# Fitting a helical minibinder to a thioredoxin domain

How does a small protein cover a surface that is both greasy and charged? At this site an exposed tryptophan and nearby leucines sit among acidic and basic side chains. Shielding the nonpolar atoms from water is favorable, but burying a charge without a partner is costly.

Our target is a thioredoxin domain-containing protein from Pseudomonadota: MGDGVNDRQEATSTGRRSLLMAAAALALPAAARAKTPGEVEIGQTLREAQLDGLNGKPRPLTSFRGKPLIINVWASWCGPCRAEMASLERLAWSGQAGQAQLIGISTDDYRDKALAWLKASNATISHYIDHRLELENMLGASQLPLTILVDARGRVLAKVYGAQEWDSPAAVQMITRSFGGQGDGKGGSKTSSKTSDKGTPAR

We start from this 78-residue minibinder: SEAEDLIDIALEVGALRSDDEVERFREFAEVLLAVARREGMPPEEIVFHIRVFLRQLRGGGVDYVALRDKMLEYYRRQ

Co-folded model of the target and the binder:
Amino acid sequence: MGDGVNDRQEATSTGRRSLLMAAAALALPAAARAKTPGEVEIGQTLREAQLDGLNGKPRPLTSFRGKPLIINVWASWCGPCRAEMASLERLAWSGQAGQAQLIGISTDDYRDKALAWLKASNATISHYIDHRLELENMLGASQLPLTILVDARGRVLAKVYGAQEWDSPAAVQMITRSFGGQGDGKGGSKTSSKTSDKGTPAR
Amino acid sequence: SEAEDLIDIALEVGALRSDDEVERFREFAEVLLAVARREGMPPEEIVFHIRVFLRQLRGGGVDYVALRDKMLEYYRRQ
């Protein structure tokens, strides 16, 4: 009888399809991201943390002060994190980030998975693991990937959620503008409210 | 185990305050992890989303309906 076509998934996949359809029916508009307790906000200074090296030696986070810093937060299970890594390498090699140092921080629960992923990627920038999840909380890594721009004194300048093509003209311009404005100090926050210009909605 | 890691975080943030709450949370977490494996989702991804939820609590115990809804929202974005 005819329900064979409609029922071919009935035993198990019907449940999954119903769950997905219920999820779609319960779809909420994108809400403002909730803040993690202890998260350092834009304009505030990162706290000290000890970085546990994946492809380098452990060092304190404050050892990067003196130059601008770009932090990329990732995990081995994160597809979009993998997709953007090559552009971060190209940004690092091109000199388009100026004096900025680039580092990666893994939020993986298992060091061996993070390390295996990193070795397979042939990464050249320095990577660390956030084994105690101190940086995940402090940086507000509630979604991955997260890239954070930090000035030479450790102040957070920008947080970018979602994958980017980091060596694109738009990304380079945003980076240059963010670091170029820090030296002026005056006027505080530039009217940068629109840098969320929706490269994001495509993701 | 992944469930034990989540229990540790839930205790750290004050969301579990009795042995009964710990066992209820363990059962819930183990079901979510089993569903994740059945759906082909890496267990670490589920752990990540649950710990973010736990750390964003504004007090009180675990709201299991809110946690379910958060996980369903994640599925919608896939």

Every structure here is modelled, and every verdict on binding is a prediction drawn from those models, not a measurement. We compare each variant with the reference, meaning the best design so far.

## The face of helix 3 and its surroundings

At the start, the binder's third helix supplies most of the contacts. Its F48 lies against the target's W77, E136, S142, Q143 and L144. Around that ring, binder E44 pairs with target K113, binder R51 with target D109 and E136, and binder R55 with target E136.

We begin with E45Q, which ranks about level with the reference. Glutamate and glutamine both rest on target W77, so that contact seems not to need the charge. Elsewhere, binder E44 gains packing on target K113, and binder R58 loses its hydrogen bond to the backbone of target K35. We keep E45.

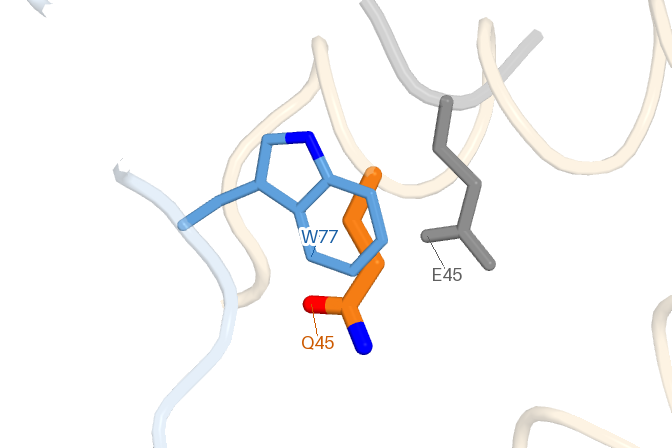
E45Q beside target W77, with the old side chain gray, the new one orange and the target blue. Each close-up shows one of several predicted models, with close polar atoms joined by dashes; the discussion ignores those that don't recur across predictions.

With E44Q/F48H/L72R, predicted binding is weaker. The edits neutralize the partner of target K113, make the central ring smaller and more polar, and add a charge on helix 4, where L72 has no steady contact. The variant cannot be placed reliably, and we cannot single out one cause.

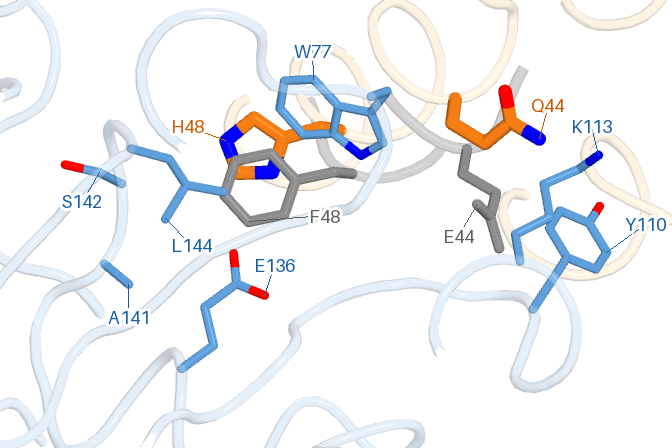
F48H and E44Q near target W77, Y110, K113, E136 and L144.

M41E/Q56P/G60N underperforms in silico. The binder's loop residues M41 and G60 have no lasting contacts, but Q56 packs against target A34 and T36 and hydrogen-bonds to the A34 backbone. Proline could remove that bond and distort helix 3, although the new pose is too uncertain to tell.

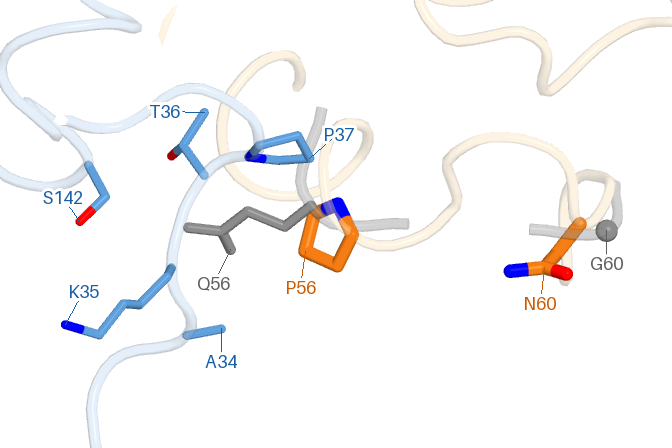
Q56P and G60N, laid onto the reference pose, near target A34, K35 and T36.

E39D leaves the ranking essentially unchanged. Neither acid engages the target from this spot on helix 2. The pose shifts and binder R58 lets go of the target's K35 backbone, again at no evident cost. The edit is not kept.

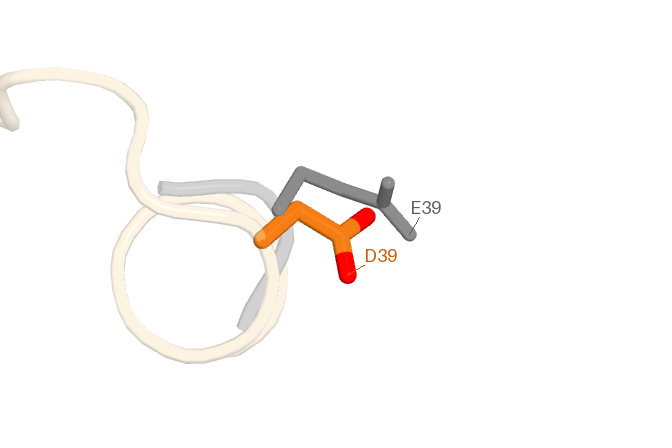
E39D, with the old binder laid onto the new pose and no target residue close enough to draw.

For R76M, predicted binding is about the same. On helix 4, arginine only grazes target L28, while methionine settles against target M21 in a shifted pose. Binder R55 meanwhile loses packing on target N137, perhaps offsetting the gain. The starting design remains the reference.

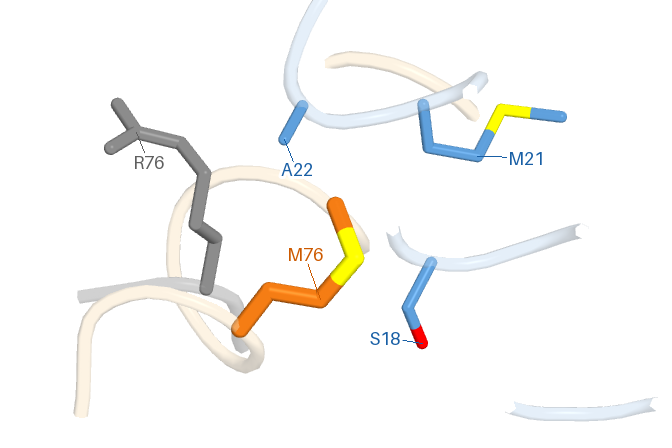
R76M near target S18, M21 and A22, with the old binder laid onto the new pose.

## The tryptophan patch and its charged neighbors

P42I/F48K/Q56K ranks lower. In the reference, binder P42 and F48 both touch target W77, and binder Q56 reaches target A34 and T36. No dependable pose emerges for the variant. A charged lysine between the target's W77 and L144 is a plausible liability, but two other edits accompany it.

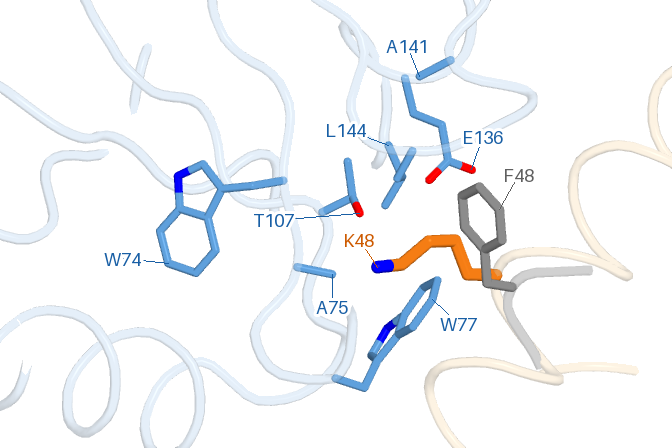
F48K, laid onto the reference pose, among target W77, E136 and L144.

R55E makes predicted binding weaker. The arginine lies along target L133 and N137, hydrogen-bonds to N137 and forms a salt bridge with E136. The glutamate's contacts are uncertain, but we can infer that it trades attraction to that target acid for repulsion.

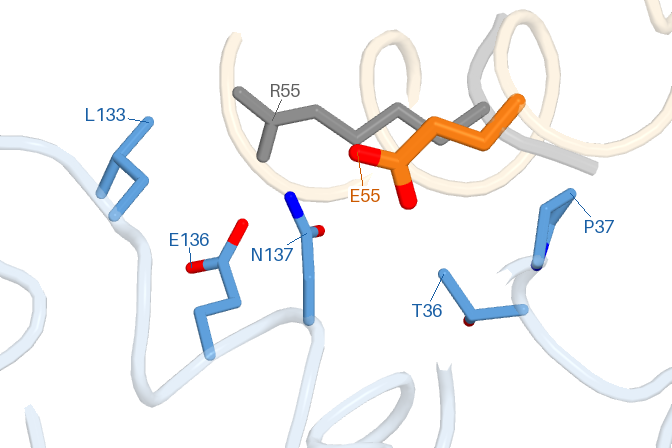
R55E, laid onto the reference pose, facing target L133, E136 and N137.

E44F underperforms in silico. The glutamate packs against target W77 and Y110 while pairing with K113. A ring might suit those aromatic neighbors, yet it cannot make the salt bridge, and the variant finds no convincing placement. This position appears to prefer an acid.

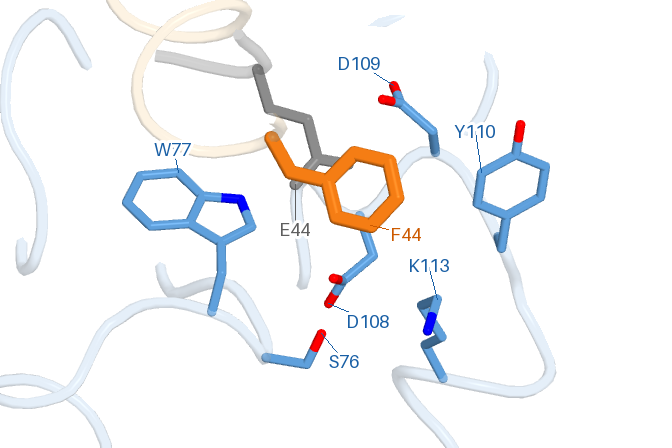
E44F beside target W77, Y110 and K113.

Next comes F48I, and it ranks lower. Isoleucine is still hydrophobic, but it is shorter and branches close to the backbone. With no trustworthy pose to inspect, the likely explanation is shape: the flat phenyl ring spans the space from target W77 to L144 in a way isoleucine cannot.

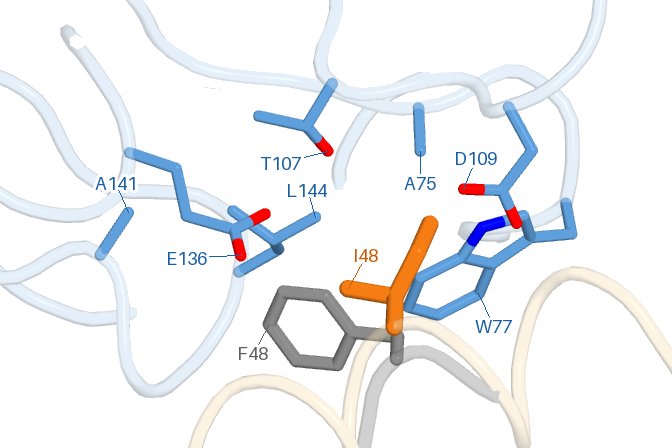
F48I, laid onto the reference pose, near target W77, E136 and L144.

Predicted binding is also weaker for E2N/F48I/Y75T, whose placement is unresolved. Binder E2, on helix 1, has no steady contact, and Y75, on helix 4, only brushes target L20. F48I is unfavorable alone, and these additions do not rescue it.

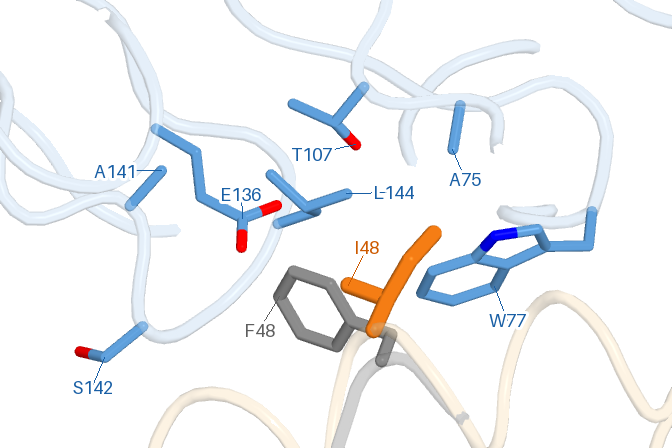
F48I from the triple variant, laid onto the reference pose, near target W77, S142 and L144.

E44N/F48M/R55N ranks below the reference. Short, neutral asparagines replace the partners of target K113 and E136, and a flexible methionine replaces the ring against target W77. Any of these could contribute, and the model offers no firm replacement contacts.

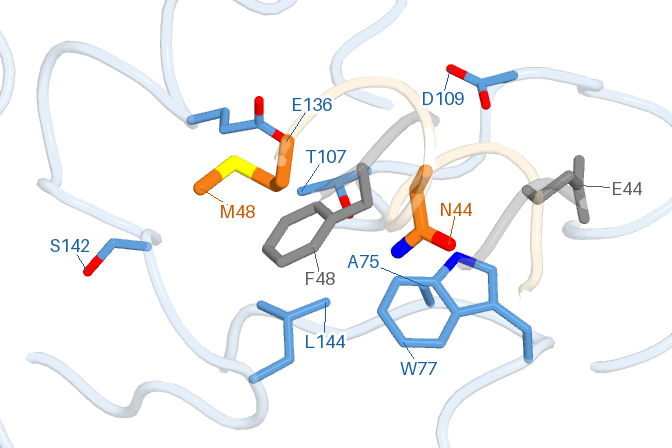
F48M and E44N, laid onto the reference pose, near target W77, D109, E136 and L144.

## Helix 2 and the end of helix 3

A29L/Q56P/R58S underperforms in silico. Binder A29, on helix 2, has no regular target contact, while Q56 and R58 hydrogen-bond to the target backbone at A34 and K35. Both variants carrying Q56P lack a clear pose, which fits a disturbed helix, but neither isolates the proline.

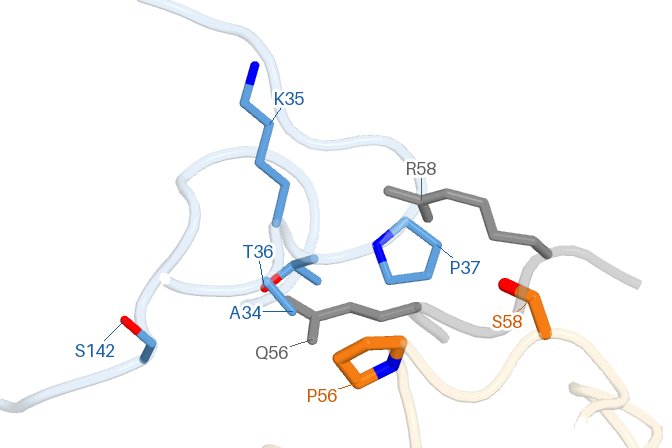
Q56P and R58S beside target A34, K35 and T36.

With V35E, predicted binding is stronger. Neither valine nor glutamate holds a contact with the target from this helix 2 position. The pose shifts, but the contacts do not explain the gain. This variant becomes the reference, and we carry E35 forward.

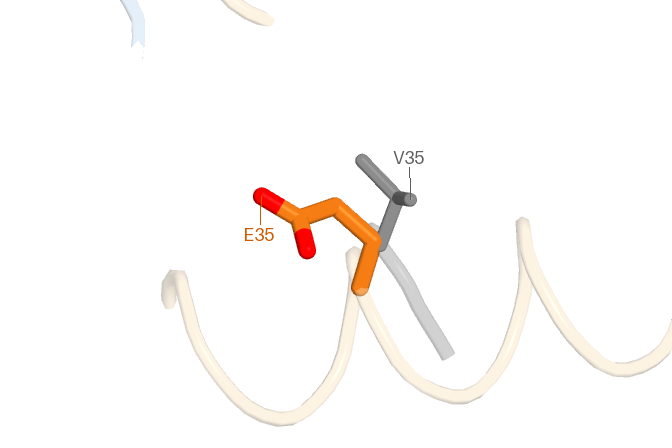
V35E, with no target residue close enough to draw.

## The salt bridges and ring of helix 3

R55I/K70D/L72V ranks far lower than the new reference. There, binder R55 still pairs with target E136 and hydrogen-bonds to N137, and an isoleucine side chain can do neither. On helix 4, L72 now touches target L20, while K70 has no steady partner. The variant's pose is unreliable, and the loss may be shared among the edits.

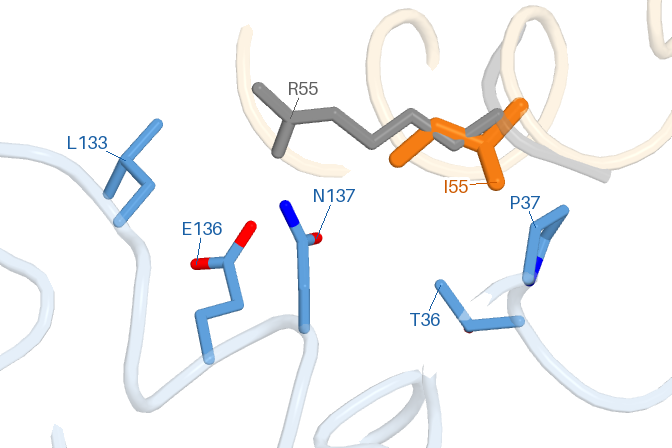
R55I, laid onto the reference pose, near target L133, E136 and N137.

For E2D/E45W/F48N, predicted binding is much weaker. Binder E2 has no steady contact, but E45 and F48 both lean on target W77. A bulky tryptophan may crowd that patch, while asparagine would cover less of it. Without a settled pose, both remain conjectures.

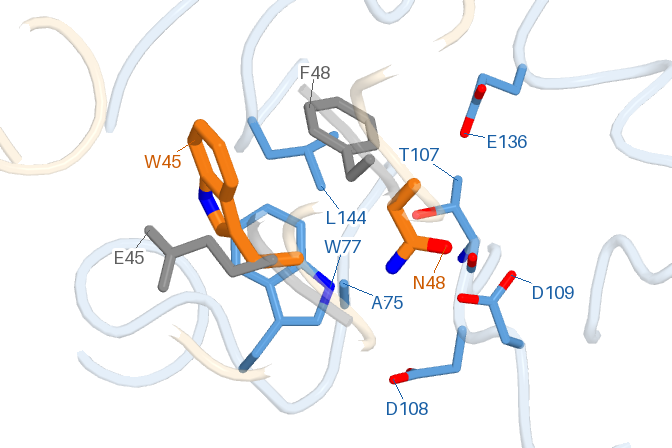
F48N and E45W, laid onto the reference pose, around target W77, E136 and L144.

E44I/R55E/E73D underperforms by a wide margin in silico and cannot be positioned with confidence. It removes the acid paired with target K113 and reverses the charge facing target E136. Binder E73, on helix 4, has no stable contact to lose. The result agrees with the single edits at positions 44 and 55.

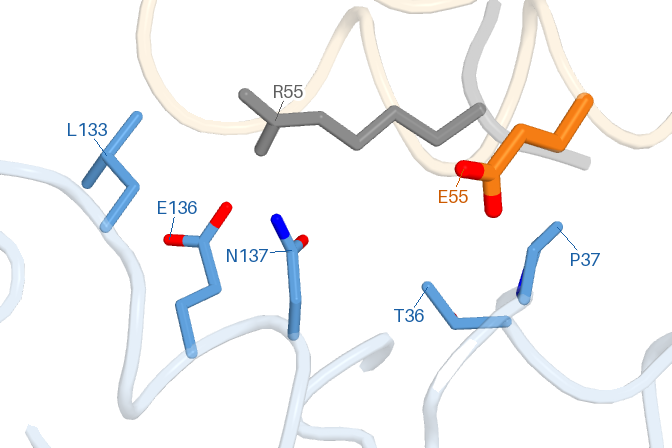
R55E from the triple variant, laid onto the reference pose, near target L133, E136 and N137.

## The flanking helices, 2 and 4

R37E/M41W/D69N ranks far higher and becomes the reference. These positions lie on helix 2, the following loop and helix 4, and none contacts the target steadily before or after. The binder, however, adopts a different pose.

On helix 4, L72 now lies against target D109 and Y110, and V65 against target R132 and L133. Binder R68 forms a salt bridge with target D109 and a hydrogen bond to the H131 backbone. Helix 3 keeps its ring on target W77 and its salt bridges. This footprint may account for the gain, but we cannot say which edit brings it about, or how.

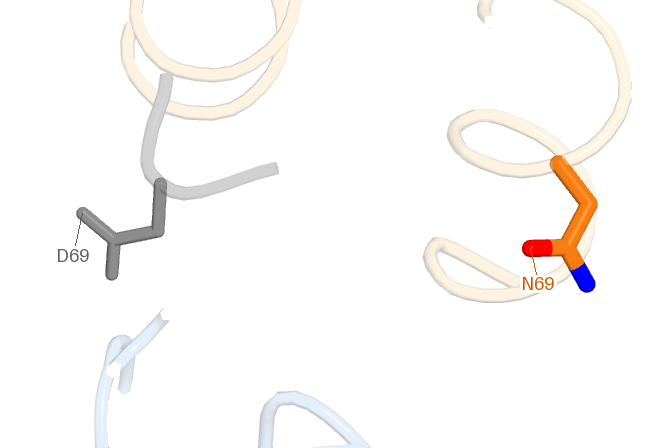
D69N, with the old binder laid onto the new pose and no target residue close enough to draw.

With E30R, predicted binding is far weaker. Neither side chain makes a lasting target contact from helix 2, yet the pose shifts. Binder V65 loses target R132 and L133, and binder E44 loses target D109, while binder R51 gains a hydrogen bond to the target's T107 backbone. The charge reversal may act indirectly, by changing how the helices sit. We keep E30.

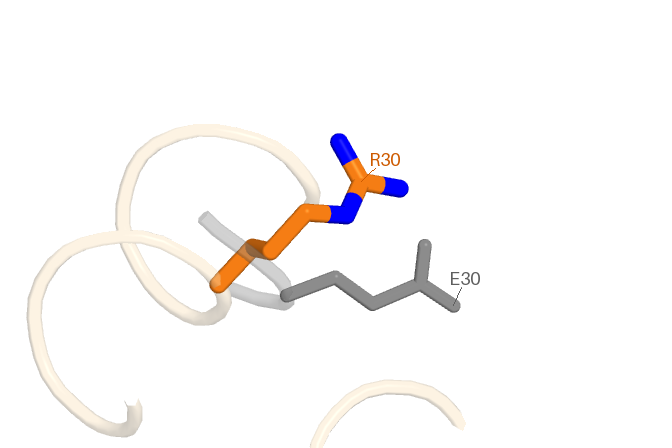
E30R, with the old binder laid onto the new pose and no target residue close enough to draw.

## The whole interface

The best design overall carries V35E/R37E/M41W/D69N. It ranks far higher than the start, and its interface is predicted with confidence.

Here is its sequence: SEAEDLIDIALEVGALRSDDEVERFREFAEVLLAEAEREGWPPEEIVFHIRVFLRQLRGGGVDYVALRNKMLEYYRRQ

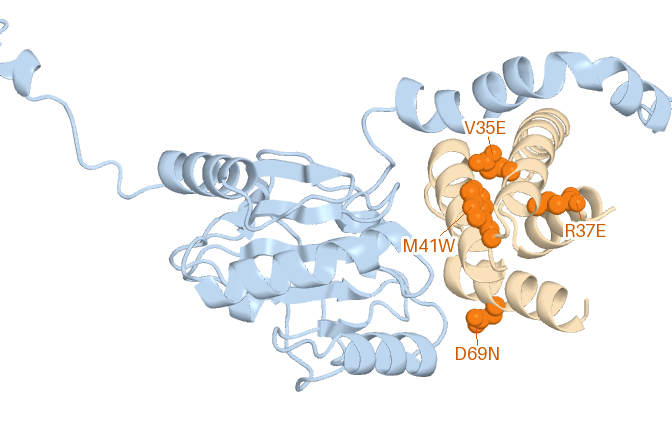
The final complex, with the target pale blue, the binder pale orange and the side chains that differ from the start as orange spheres.

So what does this target want? The predictions favor a phenyl ring at binder position 48, lying against target W77, E136, S142 and L144. Around it they favor complementary charges: glutamate at 44 for target K113, and arginine at 55 for target E136. Binder position 45 accepts glutamate or glutamine against target W77.

The best model also uses binder R51 and R68 to pair with target D109, and small or medium nonpolar side chains for packing: V31 on target M21, V52 on target S142, V65 on target L133 and L72 on target Y110. None of these is edited alone, so their preferences are less certain.

The predictions argue against swapping the binder's F48 for a smaller or polar residue, removing the charges at 44 and 55, placing arginine at 30 and, more tentatively, putting proline at 56. They favor preserving the face of helix 3 while varying positions outside the contact surface, where edits can change how the whole binder sits.